Student: Which surface of the target, region 4 of sigma-70, does this 77-residue minibinder cover?

The target sequence: MDQNEKEEKRKAWVRFRVMDVLRNHDQEARVIESQIAAERAALAEDLKEILESAFPSSQLSDAGVRVQSSPDPDARMVNMVTRTEKRRNTADRRIGALERQAQQIEDVLSAILDMDSQSKCVLLALYYPFRSYKEAAGFLHMAKATIYRQRKTALDSLFSTMYKSDSFR

The starting binder: SGKFLEQAGEKVAAQLMASGDNPSYQKYAKQIEAAIKKKDFKAIENLMLDVMEETEDDEFSATIFELLKKADFLDKL

Co-folded model of the target and the binder:
Amino acid sequence: MDQNEKEEKRKAWVRFRVMDVLRNHDQEARVIESQIAAERAALAEDLKEILESAFPSSQLSDAGVRVQSSPDPDARMVNMVTRTEKRRNTADRRIGALERQAQQIEDVLSAILDMDSQSKCVLLALYYPFRSYKEAAGFLHMAKATIYRQRKTALDSLFSTMYKSDSFR
Amino acid sequence: SGKFLEQAGEKVAAQLMASGDNPSYQKYAKQIEAAIKKKDFKAIENLMLDVMEETEDDEFSATIFELLKKADFLDKL
Repeated sequence: MDQNEKEEKRKAWVRFRVMDVLRNHDQEARVIESQIAAERAALAEDLKEILESAFPSSQLSDAGVRVQSSPDPDARMVNMVTRTEKRRNTADRRIGALERQAQQIEDVLSAILDMDSQSKCVLLALYYPFRSYKEAAGFLHMAKATIYRQRKTALDSLFSTMYKSDSFR
Repeated sequence: SGKFLEQAGEKVAAQLMASGDNPSYQKYAKQIEAAIKKKDFKAIENLMLDVMEETEDDEFSATIFELLKKADFLDKL
């Protein structure tokens, strides 16, 4: 794929992601916060299980099930450290991706707040919160065609700004 | 590109024709259909905006706005 095709695909992705943020930002922000909390809780539980498997209790051998012990204490410790580090790295990657998505949401709003007054008012009325045209039009006191055209211009500016931002790389 | 704008124009033209014997609506519907045949995407968009401005039906006006938004987004993908 040549450089021009890669750039056009990235521009399309930025447009798609920005529109997704504008449509869903309130709900997405709440979901992201919940998902980070869930991952932190899952990490804590998984680390507890890894620690408990390194130091098994006699309860693991009841009912006659033969317990296959690790060969030596040093091997159990290395295994525990390795599993702990791998699990933490997985959590860090998952949380980092979620935090980037949250940063994108914040950066879209910041970019809108930096726009000229007319562009800012149109985008805030339509998307903060997400509103139907009918609801937003009552708020704006603008001609219908003007709202449509100003939205289109403001979005083009927003896409360009987000394309240059670190969180949309 | 312009496929989704054509589809939006077809829906609006159909609704204009279904609205009975309003001469202005019949004229807009024919103009939109002609613009679709010519692949004149600017004309399709401008005609839809004219209908949106002139109609007293607030629900139809809102429908046209949403169709234009959706078409603009999808045609740029």

Tutor: A helical face that includes the target's Phe16, Tyr133, Lys144, Tyr148, Arg151 and Lys152, which the binder meets with helices 3 and 4. All structures and outcomes here are computed, not measured.

Student: Each step mutates the parent, the best design so far. Evaluate Ser61 to Asp: better binder, worse binder, or equivalent?

Tutor: A better binder, by prediction, and the new parent. On helix 4, serine hydrogen-bonds to the target's Lys144, while aspartate forms a salt bridge, so charge pairing probably helps. The binder's Asp58 also takes over from Glu59 in pairing with target Lys134.

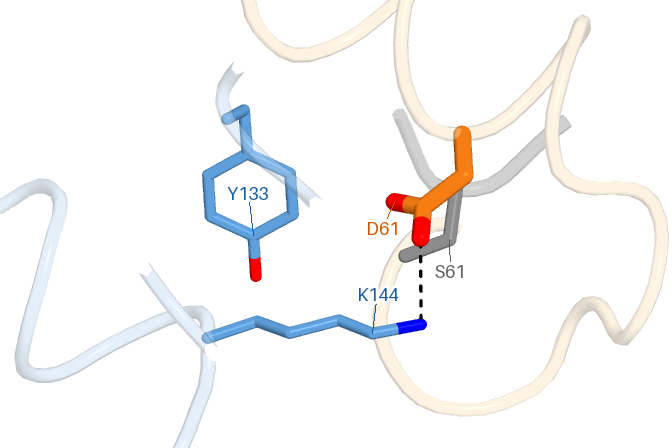
Ser61 to Asp near target Tyr133 and Lys144, with the old side chain gray, the new one orange and target residues blue. Only one of the repeated predictions is pictured each time, with dashes for its possible hydrogen bonds; the discussion ignores those that don't recur across predictions.

Student: Does Met52 to Ala compromise recognition of the target?

Tutor: No, predicted recognition improves, and the mutation is kept. This helix 3 residue stops leaning on target Lys144 but retains its backbone hydrogen bond to it. The binder's Phe65 now touches that lysine, suggesting that methionine crowds the site.

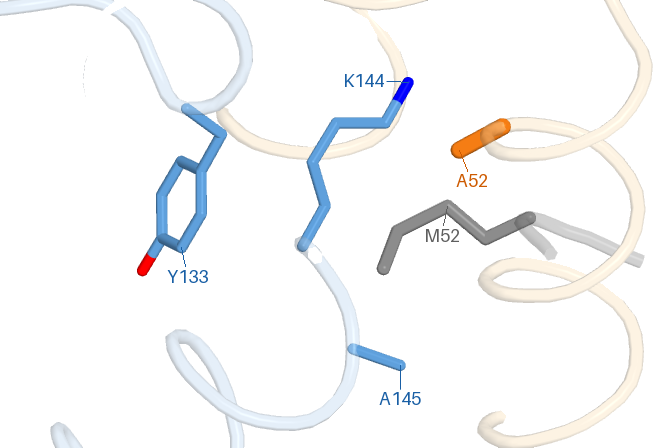
Met52 to Ala near target Tyr133, Lys144 and Ala145.

Student: Does Asp72 to Gln improve binding to the target?

Tutor: No, it makes predicted binding far worse. In the parent, this helix 4 aspartate rests against target Lys152. The variant cannot be placed reliably, so blaming the lost negative charge is only an inference.

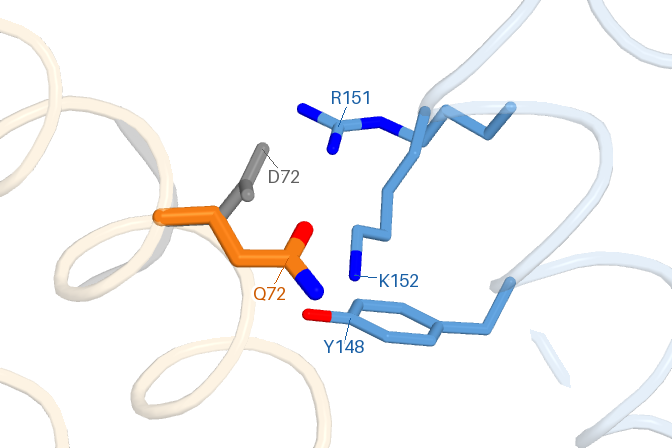
Asp72 to Gln, laid onto the parent's pose, near target Tyr148, Arg151 and Lys152.

Student: How does Glu45 to Phe rate: better, worse, or equivalent?

Tutor: Far worse, as modelled. From helix 3, glutamate hydrogen-bonds to target Tyr148 and forms a salt bridge with Lys152. Phenylalanine can do neither, and the binder sits differently, with the ring against target Ala12 and Phe16.

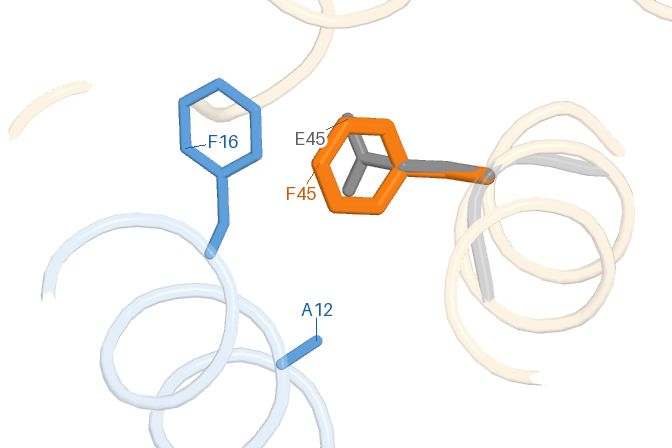
Glu45 to Phe near target Ala12 and Phe16, with the parent laid onto the variant's pose.

Student: Does Glu45 to Asp compromise recognition?

Tutor: Yes, predicted recognition is severely compromised, and no dependable arrangement emerges. Aspartate keeps the charge but is one carbon shorter, so reaching target Tyr148 and Lys152 probably matters too.

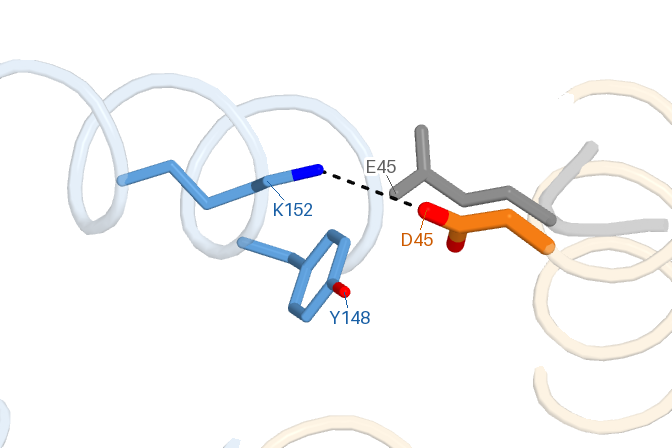
Glu45 to Asp near target Tyr148 and Lys152.

Student: Does Glu45 to Trp improve binding?

Tutor: No, binding is expected to be far worse, with the binder's placement uncertain. Tryptophan is large but uncharged. Together, the replacements suggest that this position needs both glutamate's acid group and its length.

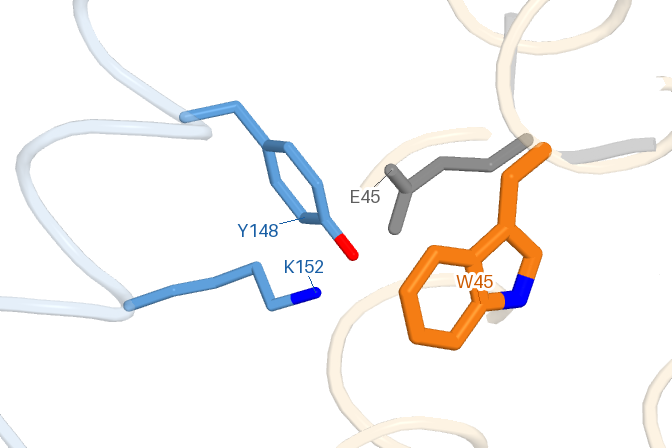
Glu45 to Trp beside target Tyr148 and Lys152.

Student: Evaluate Asp72 to Glu: better, worse, or equivalent?

Tutor: A far worse binder, by prediction. Glutamate still touches target Lys152, but its charge comes close to target Asp156, which may repel it. Given the glutamine result, a short acid seems to fit best.

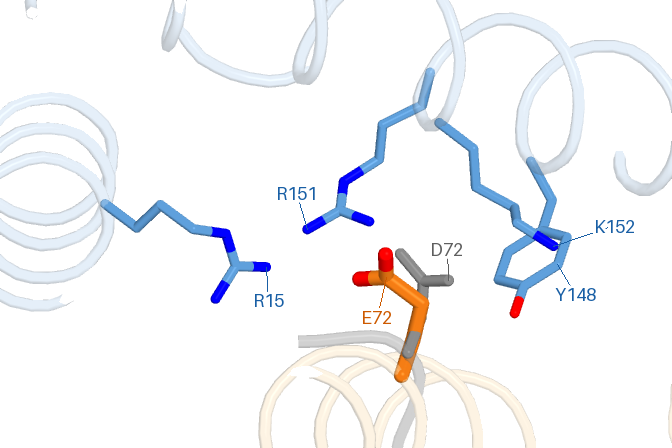
Asp72 to Glu near target Arg15, Tyr148, Arg151 and Lys152.

Student: Does Phe73 to Trp compromise recognition?

Tutor: Yes, modelled recognition suffers. Either ring on helix 4 lies against the target's Arg15, Phe16 and Met19, but with tryptophan the binder's Leu77 loses contact with target Ala12. The larger ring may nudge the binder's tail away.

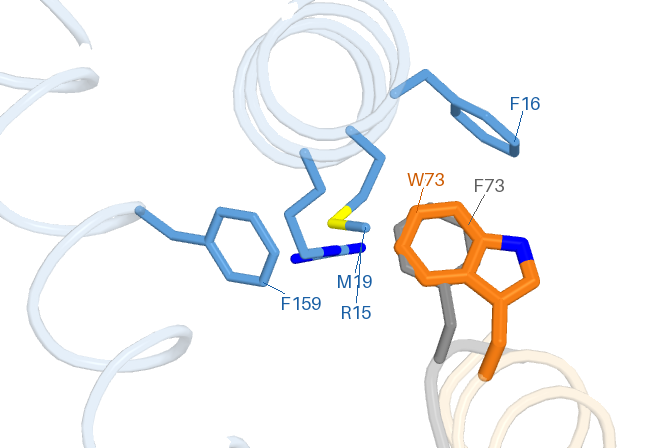
Phe73 to Trp near target Arg15, Phe16, Met19 and Phe159.

Student: Does Lys69 to Glu improve binding?

Tutor: Yes, predicted binding improves, and Glu69 joins Asp61 and Ala52 in the parent. Lysine on helix 4 puts a positive charge near target Arg23 and against Arg151. Glutamate forms a salt bridge with Arg151 and a hydrogen bond to target Tyr133. Turning repulsion into attraction apparently outweighs losing the hydrogen bond from binder Glu45 to target Tyr148, and bringing binder Lys42 near target Arg149.

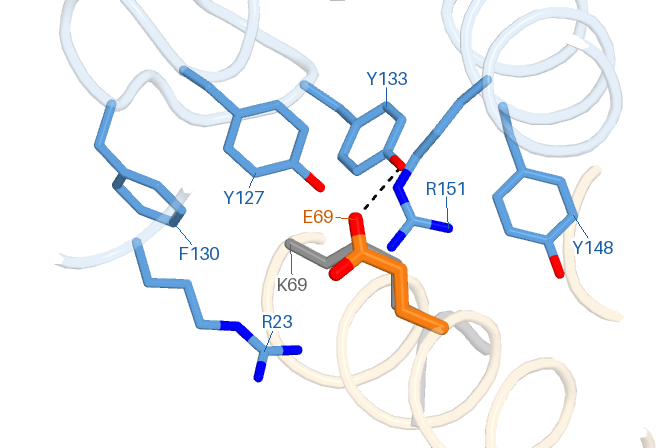
Lys69 to Glu near target Arg23, Tyr127, Phe130, Tyr133, Tyr148 and Arg151.

Student: Is Ala52 to Arg better, worse, or equivalent?

Tutor: Far worse in the prediction, which gives no trustworthy complex. Alanine's backbone hydrogen-bonds to target Lys144, and arginine would add bulk and positive charge beside that lysine. Crowding would also fit alanine's advantage over methionine.

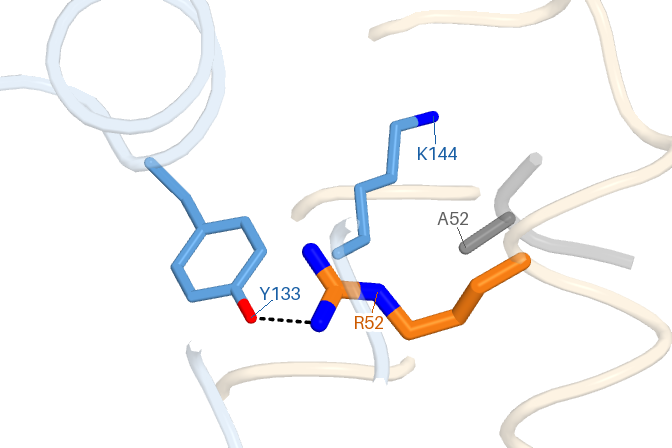
Ala52 to Arg near target Tyr133 and Lys144.

Student: Does Asp61 to Glu compromise recognition?

Tutor: No, computed recognition is essentially unaffected, and the parent stays. The salt bridge to target Lys144 survives, though a few other contacts go, including binder Ala52's backbone hydrogen bond. Here charge seems to matter more than length.

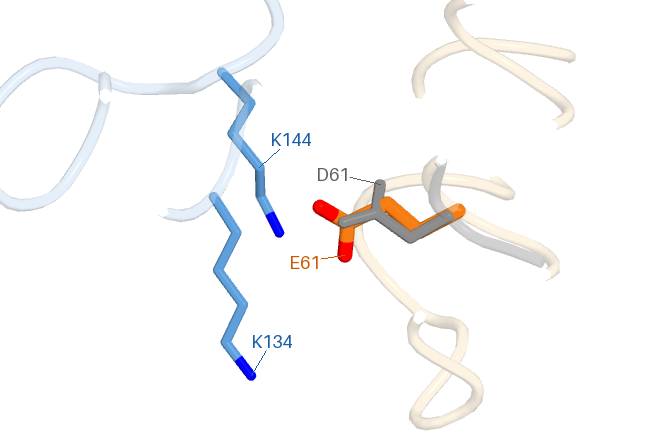
Asp61 to Glu near target Lys134 and Lys144.

Student: Does Lys76 to Gly improve binding?

Tutor: No, this step is predicted to be roughly neutral, so lysine stays. Helix 4 loses its salt bridge to target Asp156, and glycine only grazes target Arg15. A salt bridge gained between binder Asp72 and target Lys152 may compensate.

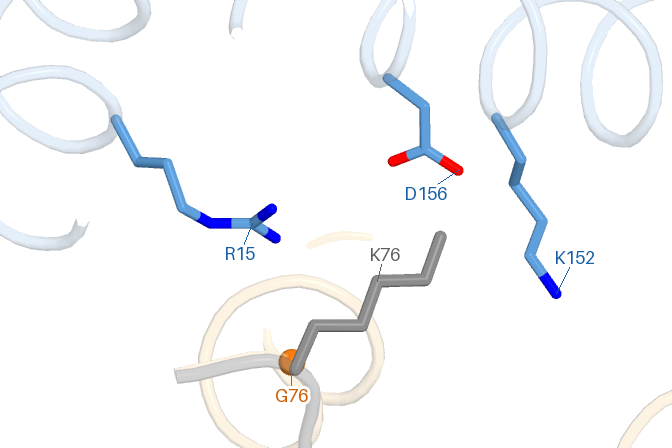
Lys76 to Gly near target Arg15, Lys152 and Asp156.

Student: Evaluate Phe65 to Leu: better, worse, or equivalent?

Tutor: About equivalent, as modelled, so the parent is unchanged. On helix 4, phenylalanine touches the target's Tyr133, Lys144 and Tyr148, while leucine reaches only Tyr133. The binder's Glu53 regains hydrogen bonds to the backbone of target Lys144 and Ala145, perhaps offsetting that loss.

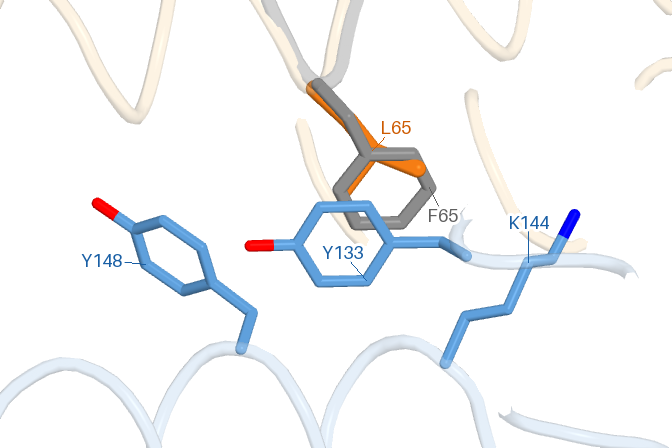
Phe65 to Leu near target Tyr133, Lys144 and Tyr148.

Student: Does Lys76 to Tyr compromise recognition?

Tutor: Yes, predicted recognition is compromised. Tyrosine gives up the salt bridge to target Asp156 and instead lies against target Arg15, hydrogen-bonding to it, while binder Asp72 pairs with target Lys152. Glycine swaps the same salt bridges harmlessly, so the contacts don't explain the drop.

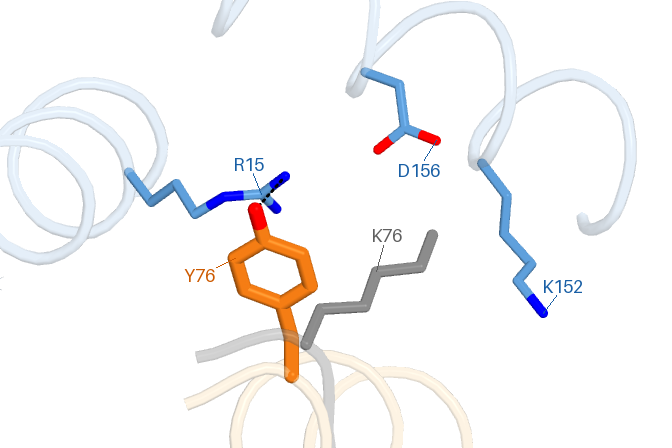
Lys76 to Tyr near target Arg15, Lys152 and Asp156.

Student: Does Leu49 to Tyr improve binding?

Tutor: No, it makes computed binding far worse. Leucine on helix 3 nestles against target Ala145 and Tyr148, whereas the variant finds no convincing fit. A larger ring with a polar tip probably lacks room there.

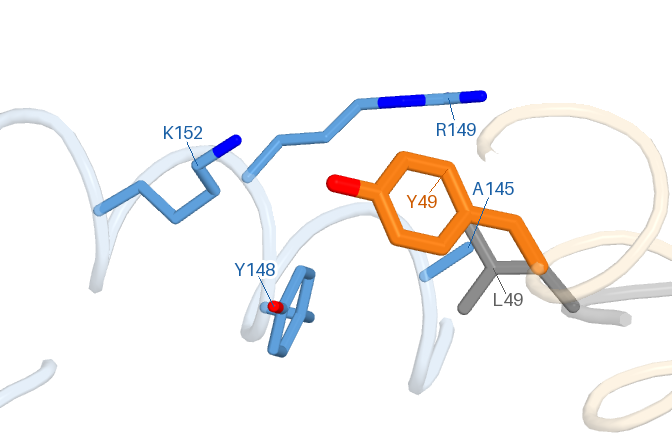
Leu49 to Tyr near target Ala145, Tyr148, Arg149 and Lys152.

Student: Which design is best overall?

Tutor: The one combining Ser61 to Asp, Met52 to Ala and Lys69 to Glu. It is predicted to bind far better than the start, with a confidently modelled interface.

Its sequence: SGKFLEQAGEKVAAQLMASGDNPSYQKYAKQIEAAIKKKDFKAIENLMLDVAEETEDDEFDATIFELLEKADFLDKL

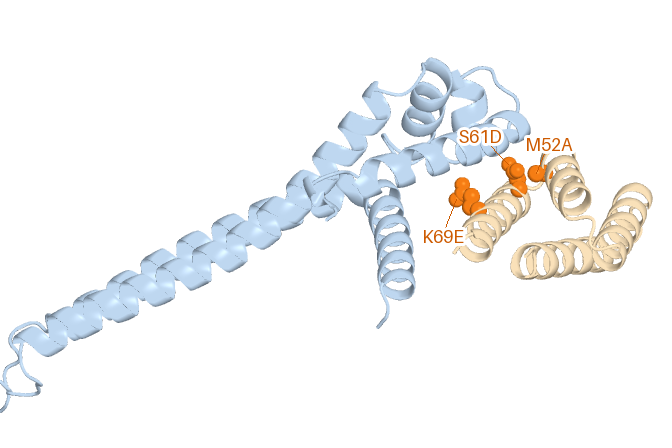
The final complex, with the target pale blue, the binder pale orange and side chains that differ from the start as orange spheres.

Student: So what does this target want from a binder?

Tutor: The predictions favor acids facing its basic residues: binder Glu45 and Asp72 at target Lys152, Asp or Glu at position 61 for Lys144, and Glu69 for Arg151. They also favor well-fitted hydrophobic groups, with binder Leu49 against target Ala145 and Tyr148, and binder Phe73 against target Phe16 and Met19. Binder position 52 does best small, position 65 accepts Phe or Leu, and position 76 tolerates Lys or Gly.

They disfavor changing the acid's length or removing its charge at 45 and 72, a positive charge at 69, long side chains at 52, extra bulk at 49 and 73, and tyrosine at 76.